# Editing a minibinder against a 23S rRNA methyltransferase

The target is a 23S rRNA methyltransferase from Xanthomonadales.

Target sequence: MLLDDAERARWLAPGMRAVDLGAAPGGWTWQMVRRSIRVVAVDNGPMDAALMDSGLVEHRREDGFRYRPAKPVDWLLCDMVEQPRRIAALMAQWFAEGRCRMALFNLKLPMKKRYDEVRLCLGLLREAGIGDLRVKHLYHDREEITVFARRG

Starting binder: MATAAELVRRAAAIFDAYPGSDPEERRVIDRYFERLAREGFTLERFEAALDEIADRLEELRRRRRRR

Computed backbone of the complex, before any changes:
């Protein structure tokens, strides 16, 4: 469990803004919308119609590695399929450049040297000024970790 | 005096190009980032690793151009 009940109430509040990189069809976008958080959903693929009907989602067909919000958002979400160090560097850029306050993202770890990869990814993130990093291993048969990051 | 944002941008560019790099270049990139991870990640060591990668990759590319 990455966040307790008090943290969820404080950090997932109505009126917040989020960006969801690799959003389609909308699993993490749905989690934000259900909490009355507005989402810019960045993906070239289609978003779920019910999500689009919510009135809280702006769908942008752009490259998630190139998208930049007009002003800082509260949350960055990222579930793009890519090399973990590339994802970690993108997350670090968002924090180092002040684009977000919090992030939730997945890293799909390699079969070999997986511990070294985790250390490298976390190192990049910590040097970007992220003071609160929490990691959860979600799938034993798919070597994947979920990372919560918050400007500390 | 490089900032964390500048160094992260340099690393991101390396990682973007990595799949298209030849095996010798990928081995150089891997070696220096693996060393960085094992020795402890500091801004100074991060910058040093990026500088060393840049120097080594330029040497490899220069050798190939001379052939």
């Amino acid at each position: 469990m990455l966040l307790d009940d008090a943290e969820r109430a404080r950090w997932l509040a109505p009126g917040m803004r989020a960006v969801d990189l690799g959003a389609a069809p909308g699993g993490w976008t749905w989690q934000m919308v259900r909490r009355s958080i507005r989402v810019v959903a960045v993906d070239n693929g289609p978003m779920d119609a019910a999500l689009m009907d919510s009135g809280l989602v702006e769908h942008r067909r752009e490259d998630g590695f190139r998208y930049r919000p007009a002003k800082p958002v509260d949350w960055l979400l990222c579930d793009m399929v890519e090399q973990p160090r590339r994802i970690a560097a993108l997350m670090a850029q968002w924090f180092a450049e002040g684009r977000c306050r919090m992030a939730l993202f997945n890293l799909k770890l390699p079969m070999k040297k997986r511990y070294d990869e985790v250390r490298l990814c976390l190192g990049l993130l910590r040097e970007a000024g992220i003071g609160d990093l929490r990691v959860k291993h979600l799938y034993h048969d798919r070597e994947e970790i979920t990372v919560f990051a918050r400007r500390g | 005096m490089a900032t964390a944002a500048e160094l992260v941008r340099r690393a991101a560019a390396i990682f973007d190009a990595y799949p298209g790099s030849d095996p010798e270049e990928r081995r150089v990139i891997d070696r220096y980032f693996e060393r960085l991870a094992r020795e402890g990640f500091t801004l100074e060591r991060f910058e040093a690793a990026l500088d060393e990668i840049a120097d080594r990759l330029e040497e490899l590319r220069r050798r190939r151009r001379r052939r």

Every structure and outcome here comes from computation, with nothing measured by experiment.

## Mutant 1: A4R, A12R, P19E

A4R, A12R and P19E together give a gain in predicted affinity. All three sit in binder helix 1, where the old residues only graze the target. Arg4 now packs against target Glu127 and Ala128 and hydrogen-bonds to the Glu127 backbone. Arg12 lies along target Phe65, Ala89, Leu90 and Gln93, hydrogen-bonding to Gln93 and the Phe65 backbone. Glu19 hydrogen-bonds to target Gln83.

Arginine plausibly suits these sites because its long stem packs while its tip donates hydrogen bonds, though no single edit can take the credit. All three carry forward.

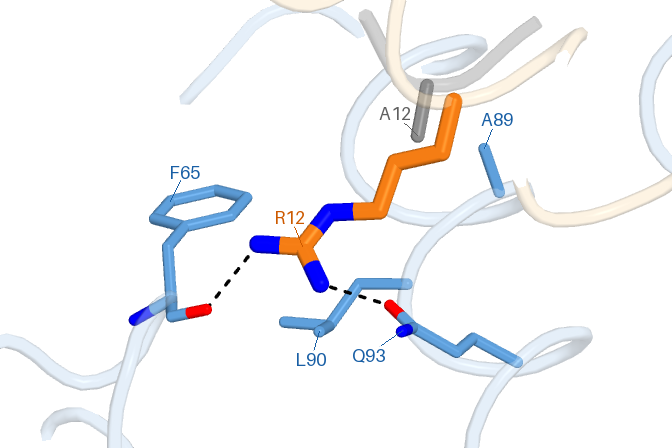
A12R beside target Phe65, Ala89, Leu90 and Gln93, with the old side chain gray, the new one orange and target residues blue. These views use one predicted model apiece and draw its polar contacts as dashes; only those that persist from model to model count as bonds in the text.

## Mutant 2: V8I

Relative to the running best, V8I makes a far poorer predicted binder. Val8 in helix 1 rests on target Ala92, Gln93 and Ala128. Isoleucine adds just one carbon, which might crowd that spot, but the mutant has no reliable pose to check this against. Val8 stays.

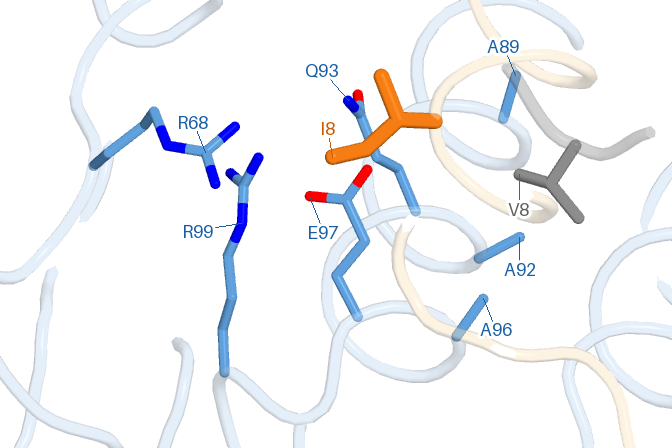
V8I overlaid on the earlier pose, near target Ala89, Ala92, Gln93 and Ala96.

## Mutant 3: R12Y, D16H, F41L

R12Y, D16H and F41L produce much weaker predicted binding, with no dependable pose. The edits replace Arg12's hydrogen-bonding tip, remove the charge that pairs binder Asp16 with target Arg86, and shrink the loop residue covering target Leu120, Gly123 and Glu127. Any of these could be responsible, and none is kept.

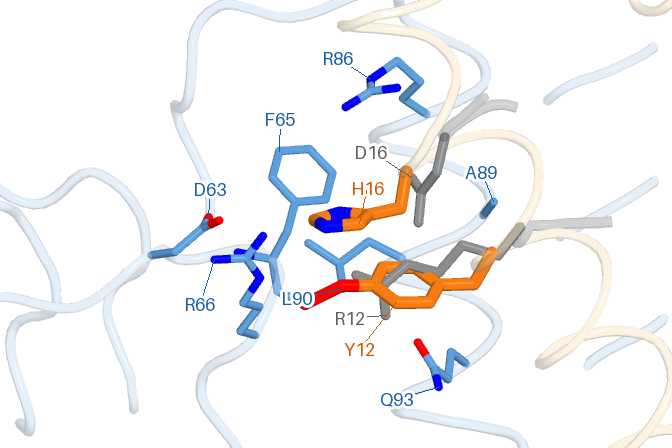
R12Y and D16H with target Phe65, Arg86, Leu90 and Gln93.

## Mutant 4: E34D, A37L

The E34D, A37L mutant is predicted to bind far worse than the running best and is dropped. In binder helix 2, Glu34 forms a salt bridge with target Lys113, and Ala37 sits against target Arg119 and Leu120. Aspartate may be too short for the bridge, or leucine too bulky for the gap, but the binder cannot be placed with confidence.

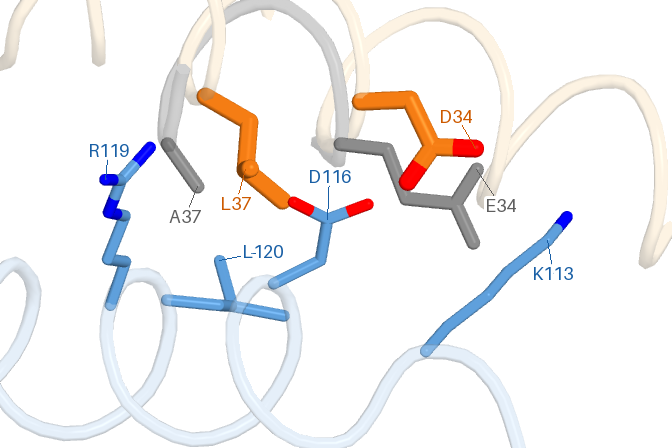
E34D and A37L overlaid on the earlier pose, with target Lys113, Asp116, Arg119 and Leu120.

## Mutant 5: T42S, L43R

T42S with L43R brings a gain in predicted affinity. Binder position 42, in the loop before helix 3, only brushes target Glu127 either way. Position 43, in helix 3, actually loses its backbone hydrogen bond to Glu127. Elsewhere, binder Phe15 regains packing on target Ala89, while Val8 loses target Ala128 and Glu19 loses its hydrogen bond.

These contacts don't readily explain the gain, although a positive charge near Glu127 may help. Both edits carry forward.

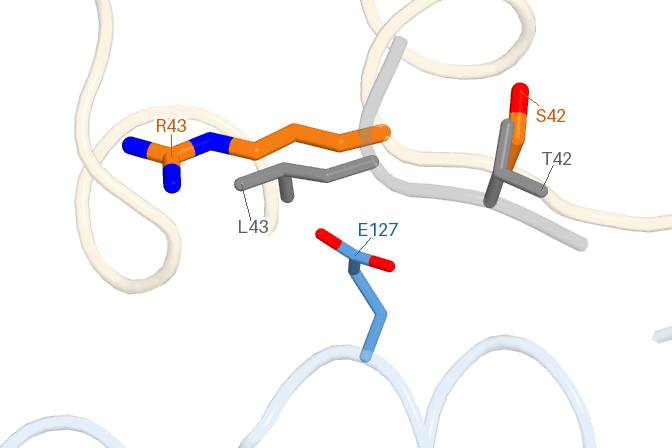
T42S and L43R beside target Glu127.

## Mutant 6: V8I, F33W

Relative to the running best, V8I with F33W makes a roughly equivalent predicted binder. Ile8 keeps valine's contacts with target Ala92 and Gln93 and adds Glu127 and Ala128. In helix 2, Trp33 keeps phenylalanine's contact with target Leu120 and adds Arg85 and Leu124.

However, binder Phe15 loses target Leu124, and binder Arg38 loses its salt bridge to target Asp116. The gains and losses may cancel, and the running best is unchanged.

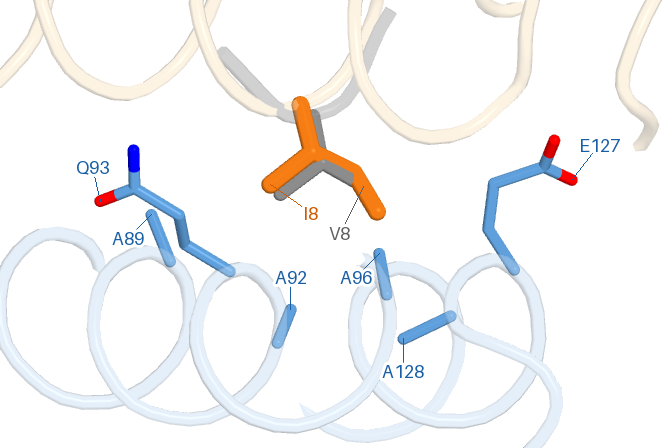
V8I among target Ala92, Gln93, Glu127 and Ala128.

## Mutant 7: V8I

V8I alone now produces tighter predicted binding and is kept. Ile8 adds target Ala128 to valine's contacts with Ala92 and Gln93, spanning two target helices. Binder Arg43 also gains a salt bridge to target Glu127, and Arg12 recovers its packing on Gln93.

The same edit fares very badly in mutant 2, which lacks T42S and L43R. Perhaps those edits shift the binder enough to make room for the extra carbon. The comparison with mutant 6 also suggests that F33W cancels the benefit.

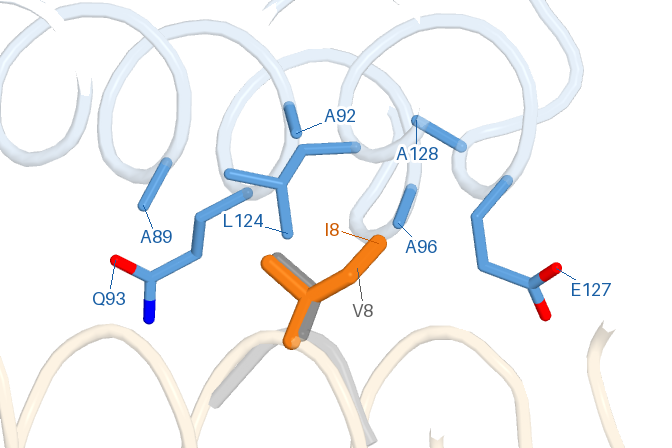
V8I with target Ala92, Gln93, Leu124 and Ala128.

## Mutant 8: R12E, F33Y

The R12E, F33Y mutant is judged far worse in predicted binding and has no trustworthy pose. Glutamate cannot replace arginine as a hydrogen-bond donor to the target's Phe65 backbone, and tyrosine adds a polar hydroxyl to the ring that meets target Leu120. Either could hurt, and both are discarded.

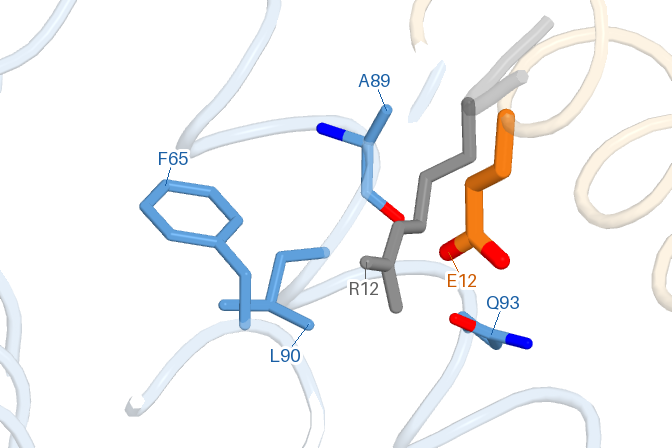
R12E overlaid on the earlier pose, with target Phe65, Ala89, Leu90 and Gln93.

## Mutant 9: I8W, F33Q, A37Q

I8W, F33Q and A37Q give a large loss in predicted affinity and are not kept. The pose is uncertain, so the explanation is tentative. Tryptophan may overfill the space by target Ala92 and Ala128, while the glutamines put polar amides where binder Phe33 and Ala37 cover the hydrophobic target Leu120.

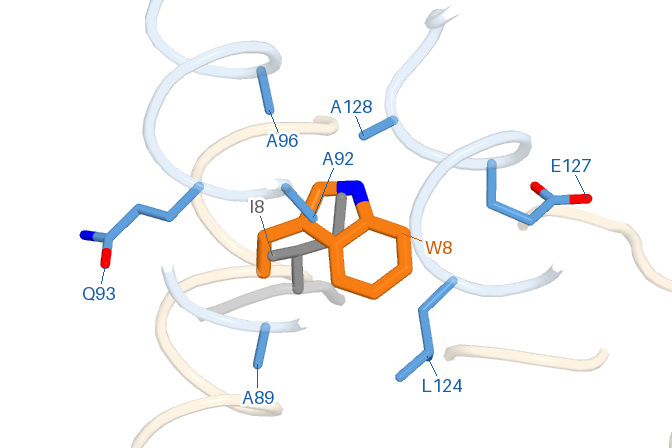
I8W near target Ala92, Gln93 and Ala128.

## Mutant 10: F15L, Y18K, R43E

Relative to the running best, F15L, Y18K and R43E make a much poorer predicted binder. Phe15 in helix 1 contacts target Arg85, Arg86, Ala89 and Leu124, whereas leucine retains only Arg85. Binder Tyr18 has no steady contact, and Lys18 brings a positive charge close to that same arginine. Glu43 gives up the salt bridge to target Glu127. Packing and electrostatics both seem to suffer, and the edits are dropped.

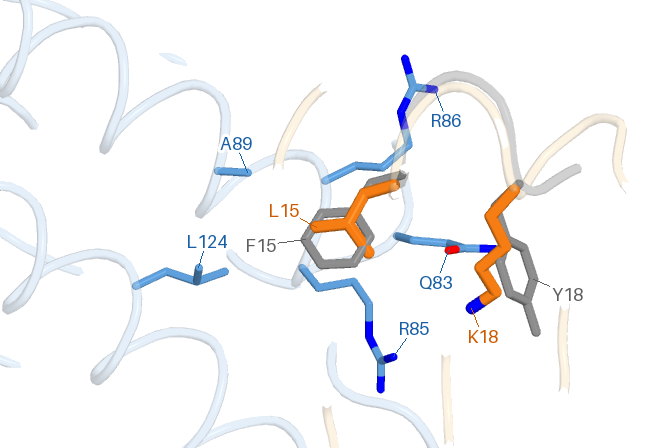
F15L and Y18K with target Arg85, Arg86, Ala89 and Leu124.

## Mutant 11: D16L

D16L produces weaker predicted binding. Asp16 in helix 1 forms a salt bridge with target Arg86, while leucine merely skims Arg86 and Phe65. As this is a lone edit, it is good evidence that the charge pair contributes. Asp16 stays.

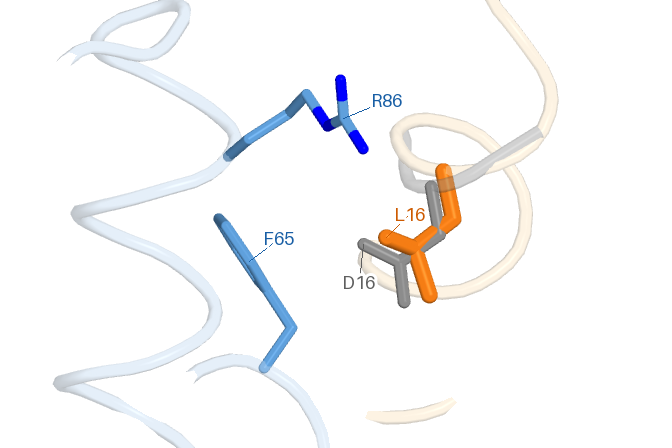
D16L beside target Phe65 and Arg86.

## Mutant 12: D16T, Y18D

The D16T, Y18D mutant is predicted to bind far worse, and no reliable pose emerges. Threonine, like leucine, has no charge to offer target Arg86. Position 18 has no steady contact to lose, but both new residues are poor helix formers and might unsettle binder helix 1. Neither is kept.

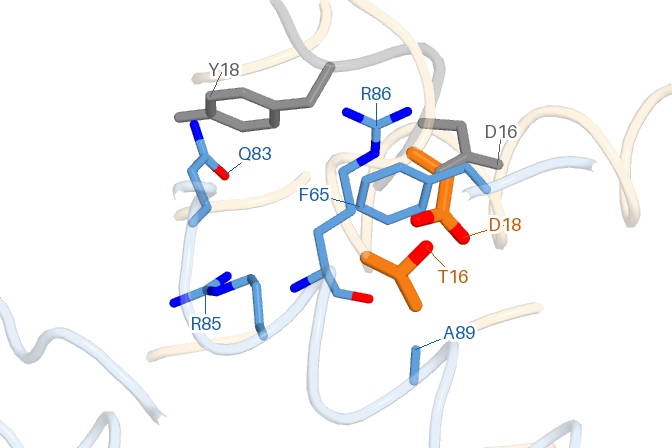
D16T and Y18D overlaid on the earlier pose, with target Gln83, Arg85 and Arg86.

## Mutant 13: A5M, E19D

A5M with E19D leaves predicted affinity about level. In helix 1, Met5 packs against target Ala96 and Glu97, which alanine hardly reaches. Asp19 trades a glancing contact with target Gln83 for a spot near the like-charged target Glu82, and binder Ala37 loses target Leu120. These effects may offset each other, and the running best stands.

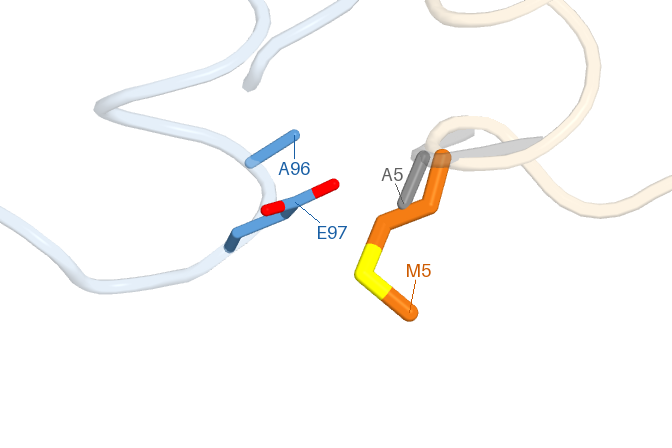
A5M beside target Ala96 and Glu97.

## Mutant 14: D16R, A37V, R43F

Relative to the running best, D16R, A37V and R43F make a far poorer predicted binder, with an unresolved pose. Arg16 would face target Arg86 with the same charge, Phe43 cannot form a salt bridge with target Glu127, and Val37 adds bulk against target Leu120. Their effects can't be separated, and all are dropped.

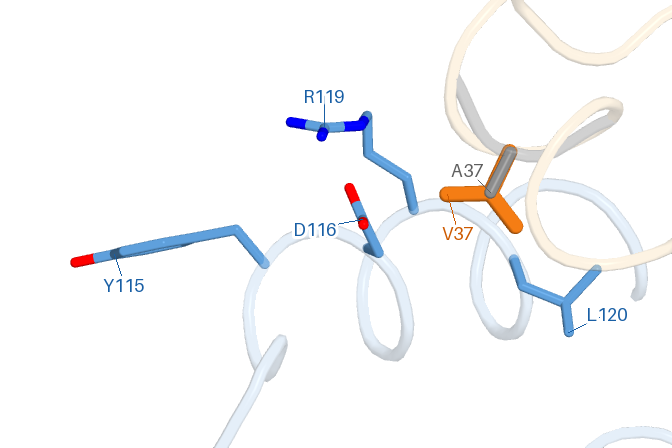
A37V overlaid on the earlier pose, with target Asp116, Arg119 and Leu120.

## Mutant 15: F15V

F15V produces much weaker predicted binding. Valine still touches target Arg85 and Arg86 but loses Ala89 and Leu124. The phenyl ring probably matters because it reaches across to a second target helix, which leucine also fails to do in mutant 10. Phe15 stays.

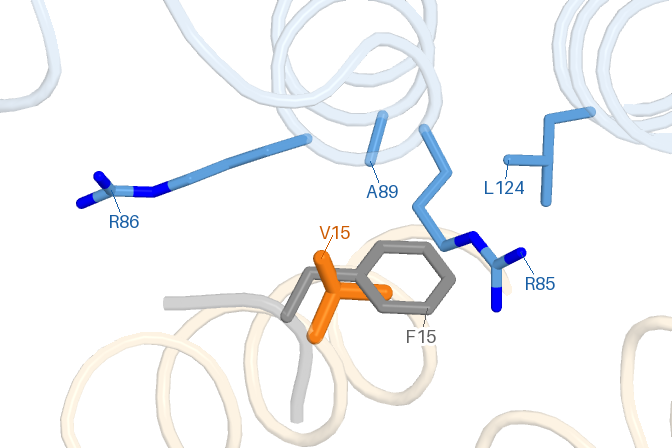
F15V with target Arg85, Arg86, Ala89 and Leu124.

## Mutant 16: A11V, F15Y, Y18T

The A11V, F15Y, Y18T mutant is judged far worse in predicted binding and is discarded. Binder Ala11 only grazes target Leu124, and Tyr18 has no steady partner, but two beta-branched replacements could strain helix 1. Tyr15 might also bury a hydroxyl near Leu124. Without a credible pose, these remain guesses.

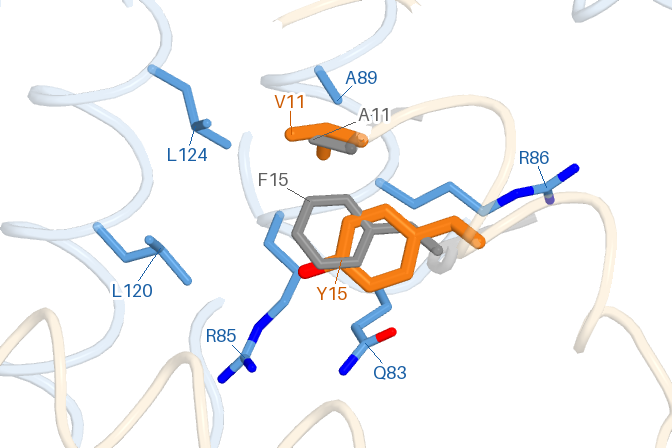
A11V and F15Y with target Arg85, Ala89, Leu120 and Leu124.

## Mutant 17: R4A, F46R

R4A with F46R gives a large loss in predicted affinity, and the binder's placement is uncertain. Alanine cannot make Arg4's hydrogen bond to the target's Glu127 backbone. In helix 3, F46R puts a charge where a ring lies against target Leu124 and Glu127. Either could be costly, and neither is kept.

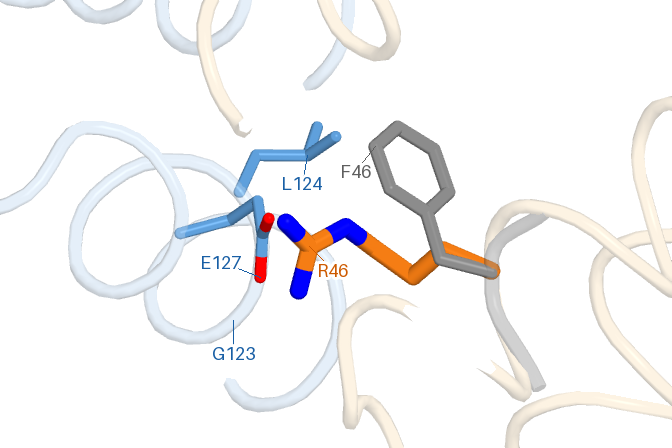
F46R overlaid on the earlier pose, with target Gly123, Leu124 and Glu127.

## The final design and what the target wants

The overall best is mutant 7, carrying A4R, V8I, A12R, P19E, T42S and L43R. Its predicted binding is far better than the starting design's.

Final binder: MATRAELIRRARAIFDAYEGSDPEERRVIDRYFERLAREGFSRERFEAALDEIADRLEELRRRRRRR

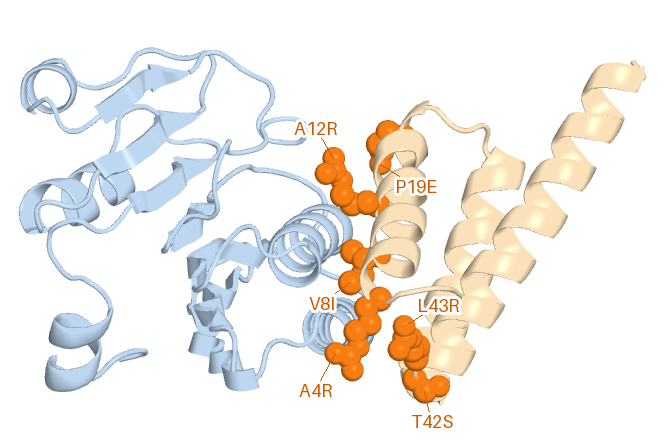
The final complex, with the target pale blue, the binder pale orange and side chains that differ from the start as orange spheres.

The predictions favor a hydrophobic center of closely fitted side chains. Binder Phe15 spans target Ala89 and Leu124, and Ile8 meets target Ala92 and Ala128, though it helps only once Ser42 and Arg43 are present. Binder Phe33, Ala37, Phe41 and Phe46 cover the target helix bearing Leu120 and Leu124.

Around that center, they favor hydrogen-bonding arginines at binder positions 4 and 12, plus complementary charges. Binder Arg9, Asp16, Glu34, Arg38 and Arg43 pair with target Glu97, Arg86, Lys113, Asp116 and Glu127, respectively.

Single edits argue most directly against shrinking Phe15 or removing Asp16's charge. Combined edits suggest also avoiding like charges across the interface, polar groups in the hydrophobic center, extra bulk at binder position 37, and tryptophan at 8 or 33.